The target was amino-acid acetyltransferase.

Target sequence: MDTAQQILDLIAPFVAEGRILPRTYAQISDNIADFVILEQSGIVIACAGLKNCQEGGMGEIYALAVSKNMQNQGISDKLMVKVMQKAKVDNFSKIFALSKHNALWFLKQGFVQMEISELPKNRQKLFDHQRNSSIFFKGITNAN

Starting minibinder sequence: SAALKELYRGQVDFLAAHSPIFRKFRRIYERLRRESGDEGKESEEDVLRDLLGYYANYLEWKAQ

Modelled complex:
């Protein structure tokens, strides 16, 4: 089973709960370079996408998931390490995530909650006010 | 330790008395703790330390 299919299967329960926006196989496979993963015995157990917003030197974390049977084992902390490494490789100055449910975890990872106005301007236009997610930001430093 | 807890409590009390921005931030943080289901599961020392640290991160972001 290819990595894009494994990511799709991994996020499916969270999509069903309304925690992650739905995505097609094509949307994942065409953007597979966005993703970092963690594997156990060849199985994807955690994933996150980090996409270029094409303005402001900003990257957006999306489709962040840890397998339900692997939660509370520090897997999400390890996943964020990979996200931060990718952010540096991709030369982002700042990254952000939209989330309704994991505020304290993002704070623990060094993110700060800010307003819609801190998003890239074109991204502000796409903000879903019905969903009204909280927005968490973190600066990326080259010295790190 | 009790000494660190008292130090952090003093810092929080000072900020709460002198900063409307800190008071708003603390209300948001307390709401997030309640919504997470972690309220009452952490030591007071850890809660106070974390609040001060998260507030410092907020200030650093605002300063850039």
């Amino acid at each position: 089973m290819d990595t894009a299919q494994q990511i799709l299967d991994l996020i499916a329960p969270f999509v069903a709960e309304g925690r992650i926006l739905p995505r097609t196989y094509a949307q994942i496979s065409d953007n597979i370079a966005d993703f970092v993963i963690l594997e156990q015995s060849g199985i994807v157990i955690a994933c996150a996408g980090l996409k270029n917003c094409q303005e402001g030197g900003m990257g957006e974390i999306y489709a962040l998931a840890v397998s339900k049977n692997m939660q509370n084992q520090g897997i999400s902390d390890k996943l964020m390490v990979k996200v931060m490494q990718k952010a540096k490789v991709d030369n982002f100055s700042k990254i952000f995530a939209l989330s309704k449910h994991n505020a304290l975890w993002f704070l623990k990872q060094g993110f700060v909650q800010m307003e819609i106005s801190e998003l890239p301007k074109n991204r502000q236009k796409l903000f879903d006010h019905q969903r009204n997610s909280s927005i968490f930001f973190k600066g990326i430093t080259n010295a790190n | 330790s009790a000494a660190l807890k008292e130090l952090y409590r003093g810092q929080v009390d000072f900020l709460a008395a002198h900063s409307p921005i800190f008071r708003k931030f603390r209300r948001i943080y307390e709401r997030l703790r309640r919504e997470s289901g972690d309220e009452g599961k952490e030591s007071e020392e850890d809660v106070l330390r974390d609040l001060l640290g998260y507030y410092a991160n907020y200030l650093e972001w605002k300063a850039q």

All structures and binding outcomes were computed, and none has been tested by experiment.

## Variant 1: N57F

N57, in binder helix 3, only grazed target G110 and V112. Following N57F, the modeled complex showed severely impaired binding, and the starting design remained the reference. The variant could not be placed reliably on the target, possibly because a bulky, nonpolar ring did not fit at this edge of the interface.

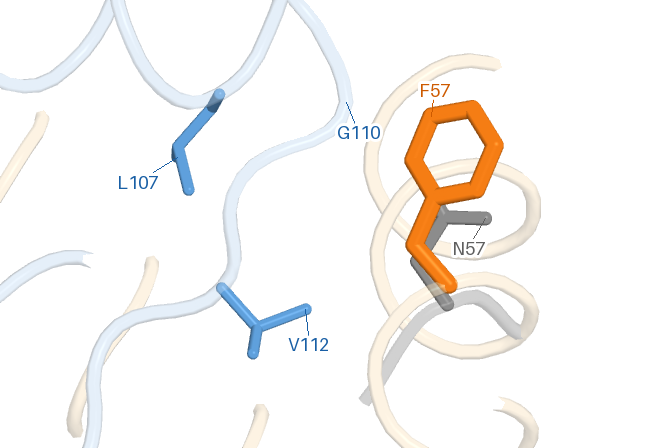
N57F near target G110, V112 and L107, with the old side chain gray, the new one orange and target residues blue. The close-ups each come from a single predicted structure, whose polar contacts are dashed; some don't hold up in repeat predictions, and the text doesn't count them.

## Variant 2: L32V, S36T and K62Q

Binder L32 and S36, in helix 2, rested on target A103 and L104, respectively, while K62 in helix 3 met target M114. The triple variant's predicted grip loosened greatly, and it was dropped. No dependable binding mode emerged. The β-branched valine and threonine may have strained helix 2, but no mutation could be blamed individually.

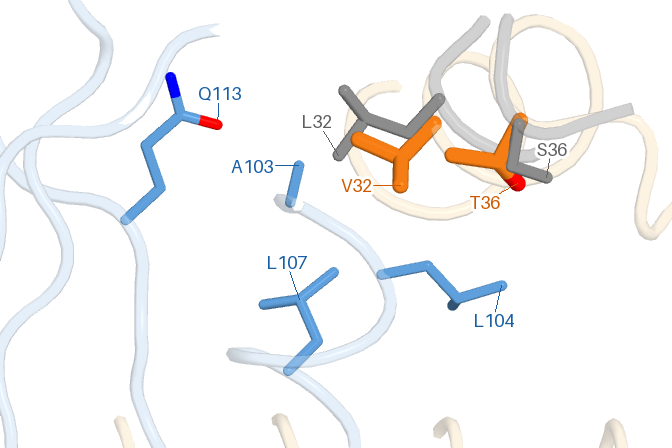
L32V and S36T with target A103, L104, L107 and Q113.

## Variant 3: W61L

W61, in binder helix 3, lay against target K94, V112, M114, F137 and K138. W61L likely made a poorer binder than the reference and was not kept. Leucine lost target V112 and K138, suggesting that it was too small to cover this patch. Gains elsewhere, including a salt bridge from binder K62 to target E118, apparently did not compensate.

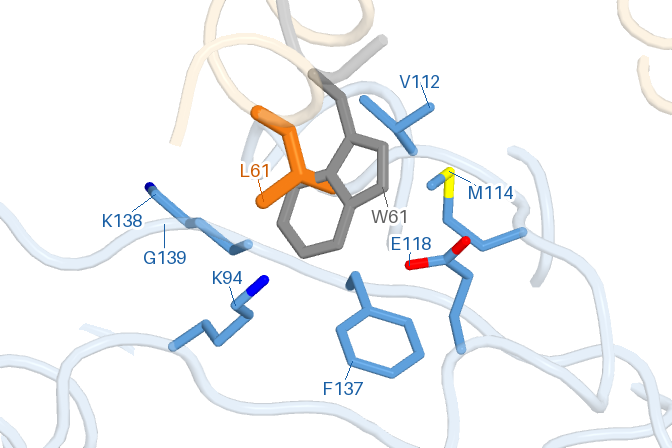
W61L with target K94, V112, M114, E118, F137 and K138.

## Variant 4: S36M, N57L and W61M

Binder S36 touched target L104, N57 skimmed target G110 and V112, and W61 covered the patch around target M114 and F137. Together, the mutations were expected to weaken the complex greatly and were discarded. The bound arrangement was uncertain. Losing the tryptophan ring plausibly contributed, as with W61L, although the effects were not separated.

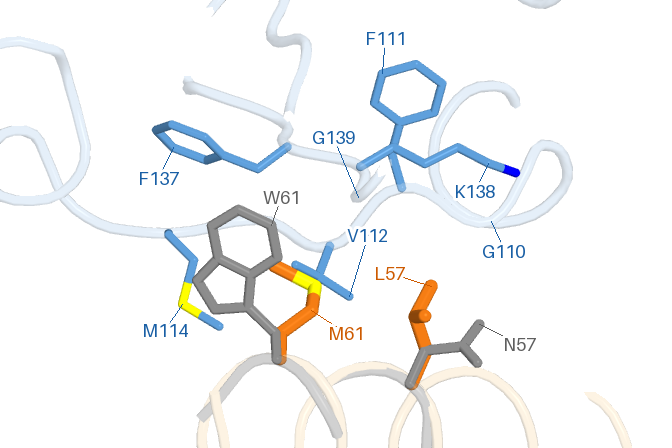
W61M and N57L laid onto the reference pose, with target G110, V112, M114 and F137.

## Variant 5: Y54L

Y54, in binder helix 3, leaned on target L107 and K108. Following Y54L, predicted binding was sharply impaired, so tyrosine stayed. The variant had no reliable placement. Leucine is also hydrophobic, so the site probably depended on tyrosine's reach, flat ring or hydroxyl.

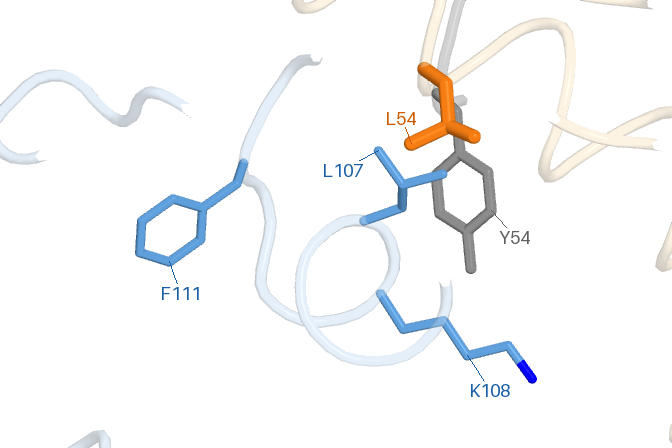
Y54L with target L107, K108 and F111.

## Variant 6: E42Q

E42, in a binder loop, made no lasting target contact. The modeled grip of the E42Q variant tightened, and it became the reference. Q42 only brushed target L104, but binder Y29, L32 and Y58 gained packing against target L107, Q113 and V112, respectively. Removing the negative charge may have let the helices settle more closely onto the target.

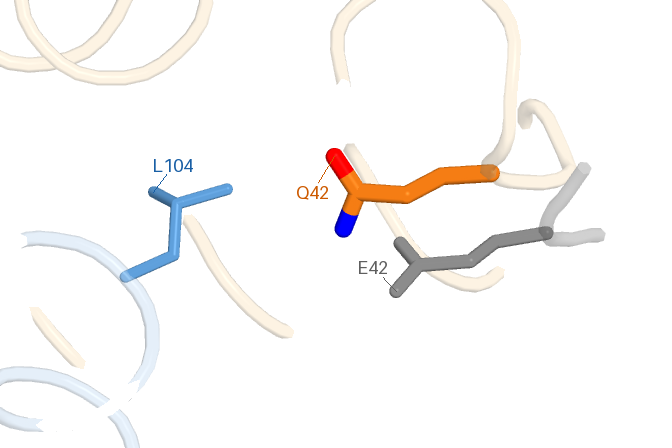
E42Q with target L104.

## Variant 7: L7R

L7, in binder helix 1, had no consistent contact with the target. The L7R variant was predicted to bind on par with the reference and was not adopted. Arginine did not engage the target either, which probably explained the tolerance for such different chemistry.

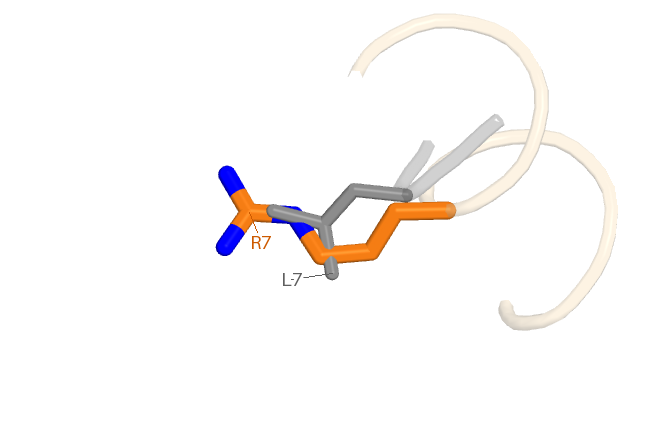
L7R, with no target residue close enough to be drawn.

## Variant 8: R31D

R31, in binder helix 2, lightly touched target S134. R31D was expected to weaken the complex, and arginine was retained. Aspartate had no stable target contact, and binder Y58 lost its packing against target V112. Shortening the side chain and reversing its charge may have shifted the binder, and aspartate also suits helices poorly.

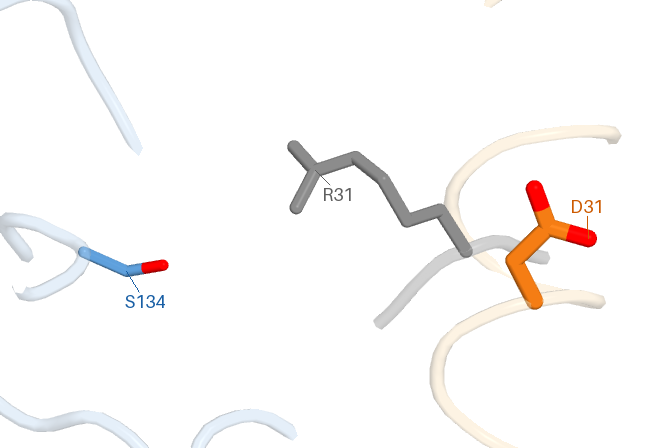
R31D with target S134.

## Variant 9: S36P

S36, in binder helix 2, sat against target L104. Following S36P, the complex showed impaired binding in the prediction, and the mutation was dropped. Proline exchanged that packing for glancing contacts with target K100, H101 and N102. Lacking a backbone amide hydrogen, it may have distorted the helix.

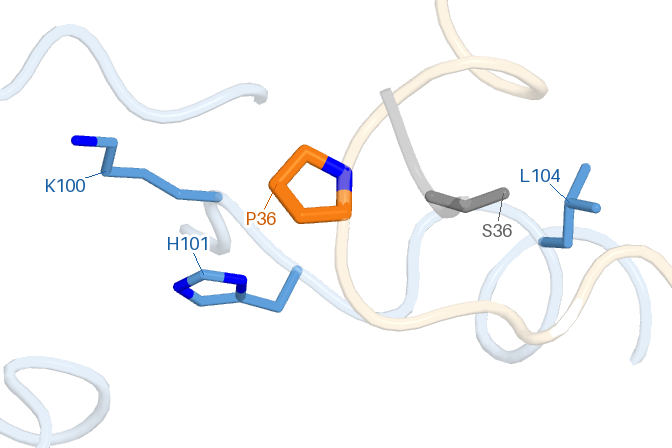
S36P with target K100, H101 and L104.

## Variant 10: F25V

F25, in binder helix 2, had no persistent target contact. The predicted grip of the F25V variant tightened, so the reference now carried E42Q and F25V.

Valine also stayed off the target. However, binder R31 gained a hydrogen bond to target Q113, L32 reached target L107, and D50 formed a salt bridge with target K108. Binder D38, Y54 and Y58 lost packing against target L104, K108 and V112, respectively. The benefit was probably indirect, with the smaller side chain altering how helix 2 sat.

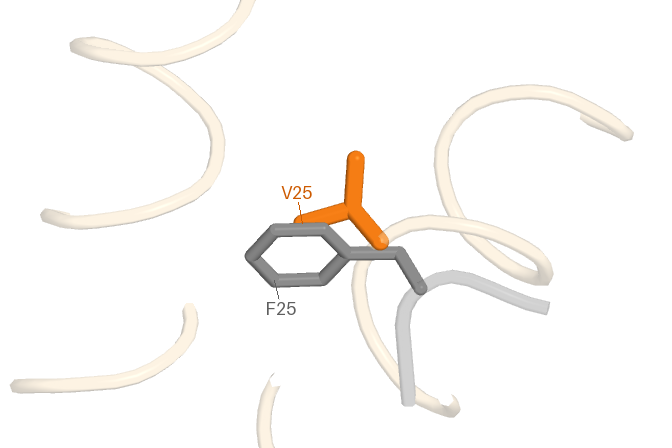
F25V, with no target residue near enough to be shown.

## Variant 11: L32W

Binder L32 now nestled against target A103, L107, Q113 and F136. L32W likely gave a poorer binder than the reference and was set aside. Tryptophan kept those partners, reached target S134 and hydrogen-bonded to target Q113. However, binder R31 lost its hydrogen bond to Q113, and binder D50 lost its salt bridge to target K108. The large ring may have made room for itself at their expense.

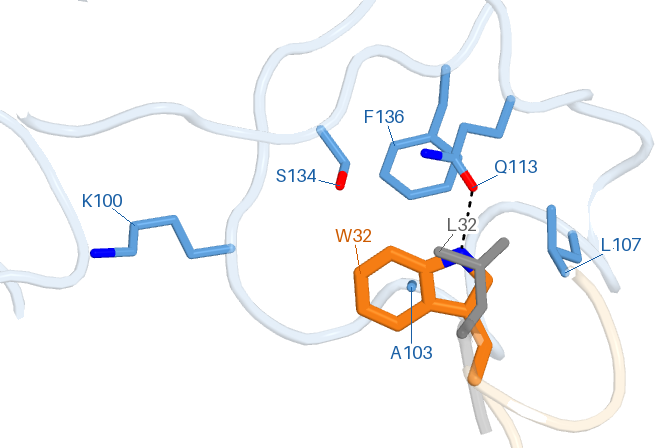
L32W with target A103, L107, Q113, S134 and F136.

## Variant 12: W61E

Binder W61 still spanned target K94, V112, M114, F137 and K138. W61E was expected to weaken the complex and was rejected. Glutamate formed a salt bridge with target K94 and a hydrogen bond to the backbone of target G139, but gave up F137 and K138. Binder S36, N57 and Y58 also lost packing, while I28 and D38 gained some. The new polar bonds apparently could not replace the broad aromatic surface.

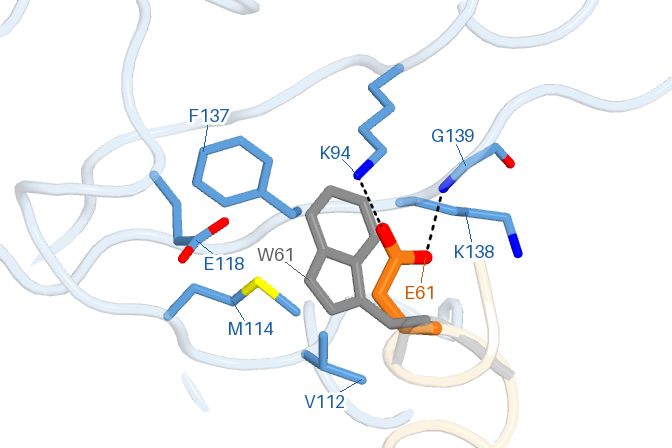
W61E with target K94, V112, M114, F137, K138 and G139.

## Variant 13: R33L

R33, in binder helix 2, lay against target L104. Following R33L, computed binding was impaired, and the reference stood. Leucine kept that contact, and binder D38 also settled against L104, so the contacts did not explain the decline.

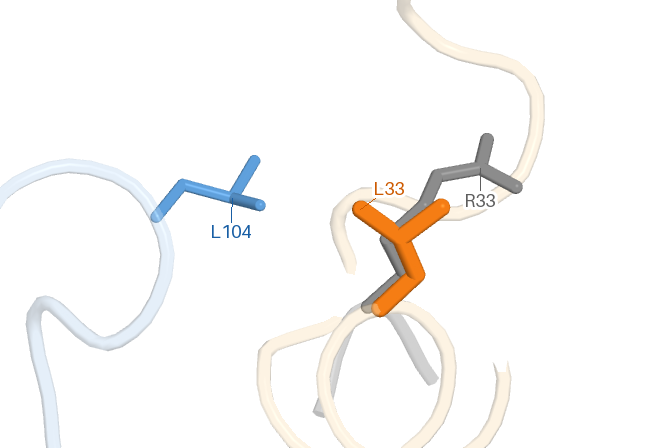
R33L with target L104.

## Variant 14: D38L

D38, in a binder loop, made marginal contact with target L104. The modeled grip of the D38L variant neither tightened nor loosened appreciably, and aspartate was kept. Leucine packed against L104, but extra hydrophobic contact from this loop seemed to add little.

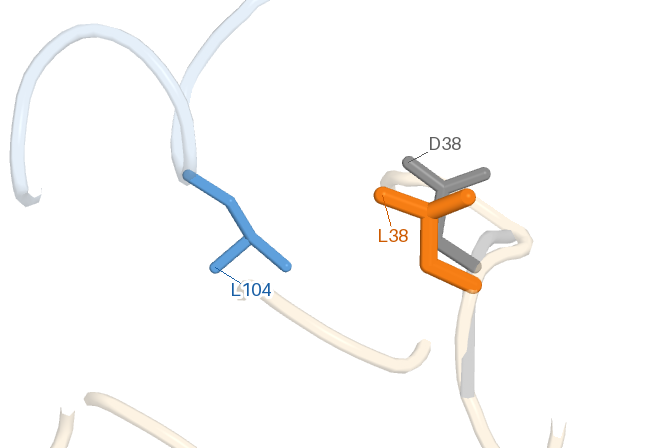
D38L with target L104.

## Variant 15: Q42P

Binder loop residue Q42 just reached target L104. The Q42P variant was predicted to be on par with the reference, so glutamine remained. Proline made no lasting target contact. This suggested that the earlier gain owed more to removing glutamate than to any contact made by glutamine.

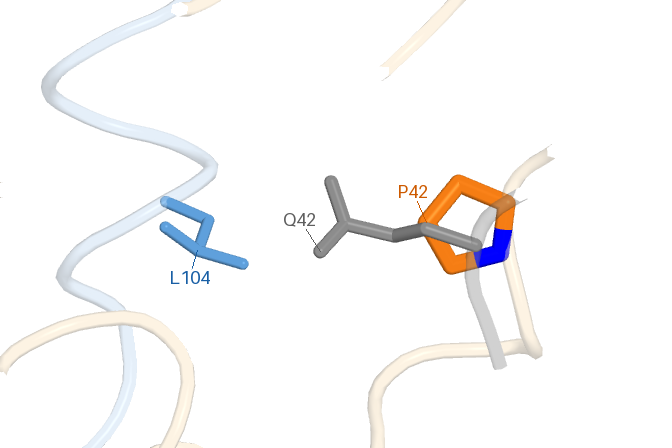
Q42P with target L104.

## Variant 16: L32Y

Binder L32 contacted target A103, L107, Q113 and F136. L32Y was expected to weaken the complex and was not carried forward. Tyrosine kept these contacts and added a hydrogen bond to target S134. As with L32W, the polar bonds from binder R31 and D50 disappeared, and here binder Y29 also lost target L107. An aromatic ring again seemed too bulky.

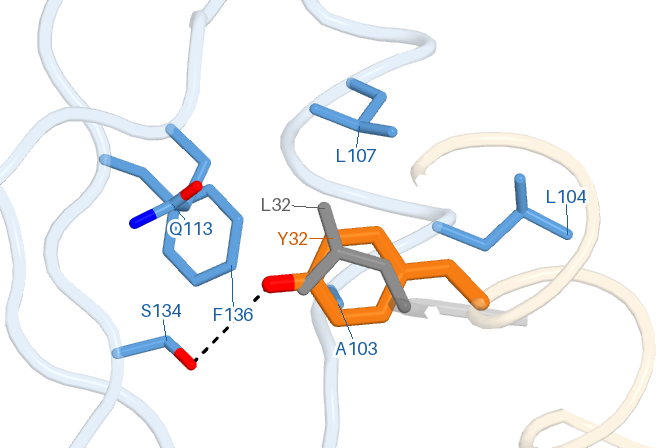
L32Y with target A103, L107, Q113, S134 and F136.

## Variant 17: I28Q, G53L and Y58V

I28, in binder helix 2, grazed target Q113. In binder helix 3, G53 had no stable target contact and Y58 rested on target M114. Following the three mutations, the complex showed improved predicted binding, and the variant became the reference.

Binder Q28 hydrogen-bonded to both the backbone and side chain of target Q113, V58 packed against target V112 and M114, and L53 stayed off the target. Binder L32 lost target F136, and the salt bridge from binder D50 to target K108 disappeared. The new hydrogen bonds, the valine packing or a helix stabilized by replacing glycine could each have helped, but none was tested alone.

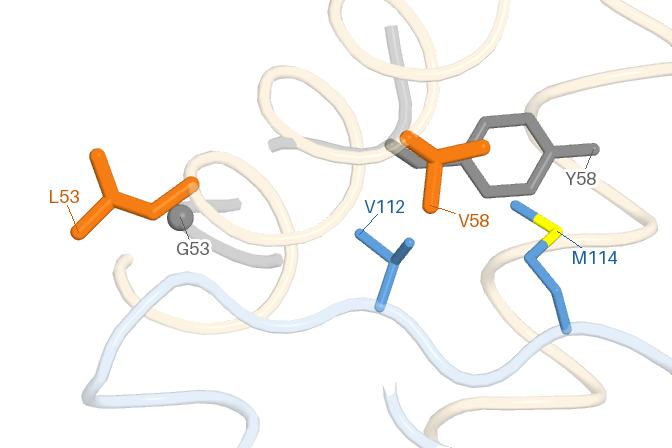
Y58V and G53L with target V112 and M114.

## The best design and the target's preferences

Variant 17 was the best overall, combining F25V, I28Q, E42Q, G53L and Y58V. It was predicted to bind far better than the starting design, with a confidently modeled interface.

Final sequence: SAALKELYRGQVDFLAAHSPIFRKVRRQYERLRRESGDEGKQSEEDVLRDLLLYYANVLEWKAQ

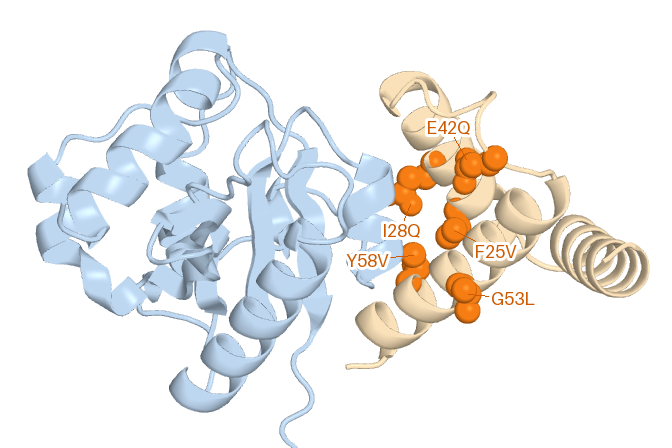
The whole final complex, with the target pale blue, the binder pale orange and side chains that differ from the start as orange spheres.

The predictions favored a largely hydrophobic interface carried by binder helices 2 and 3. In helix 3, they preferred a broad tryptophan at 61, covering target K94, V112, M114, F137 and K138. They also preferred tyrosine at 54, which in the final design met target L107 and V112 and hydrogen-bonded to the backbone of target Q113. A compact valine sufficed at 58, alongside its accompanying mutations.

In helix 2, the predictions favored a medium-sized leucine at 32 against target A103 and L107, with binder Y29, R33 and the small S36 around target L104. Polar side chains at binder 28 and 31 supplied hydrogen bonds to target Q113. Outside the main contacts, a smaller residue at 25 and an uncharged one at 42 were preferred.

The predictions disfavored replacing the rings at binder 54 or 61, or introducing aromatics at 32 or 57, aspartate at 31, leucine at 33 or proline at 36. Added hydrogen bonds or salt bridges did not rescue variants that enlarged position 32 or gave up the tryptophan's coverage.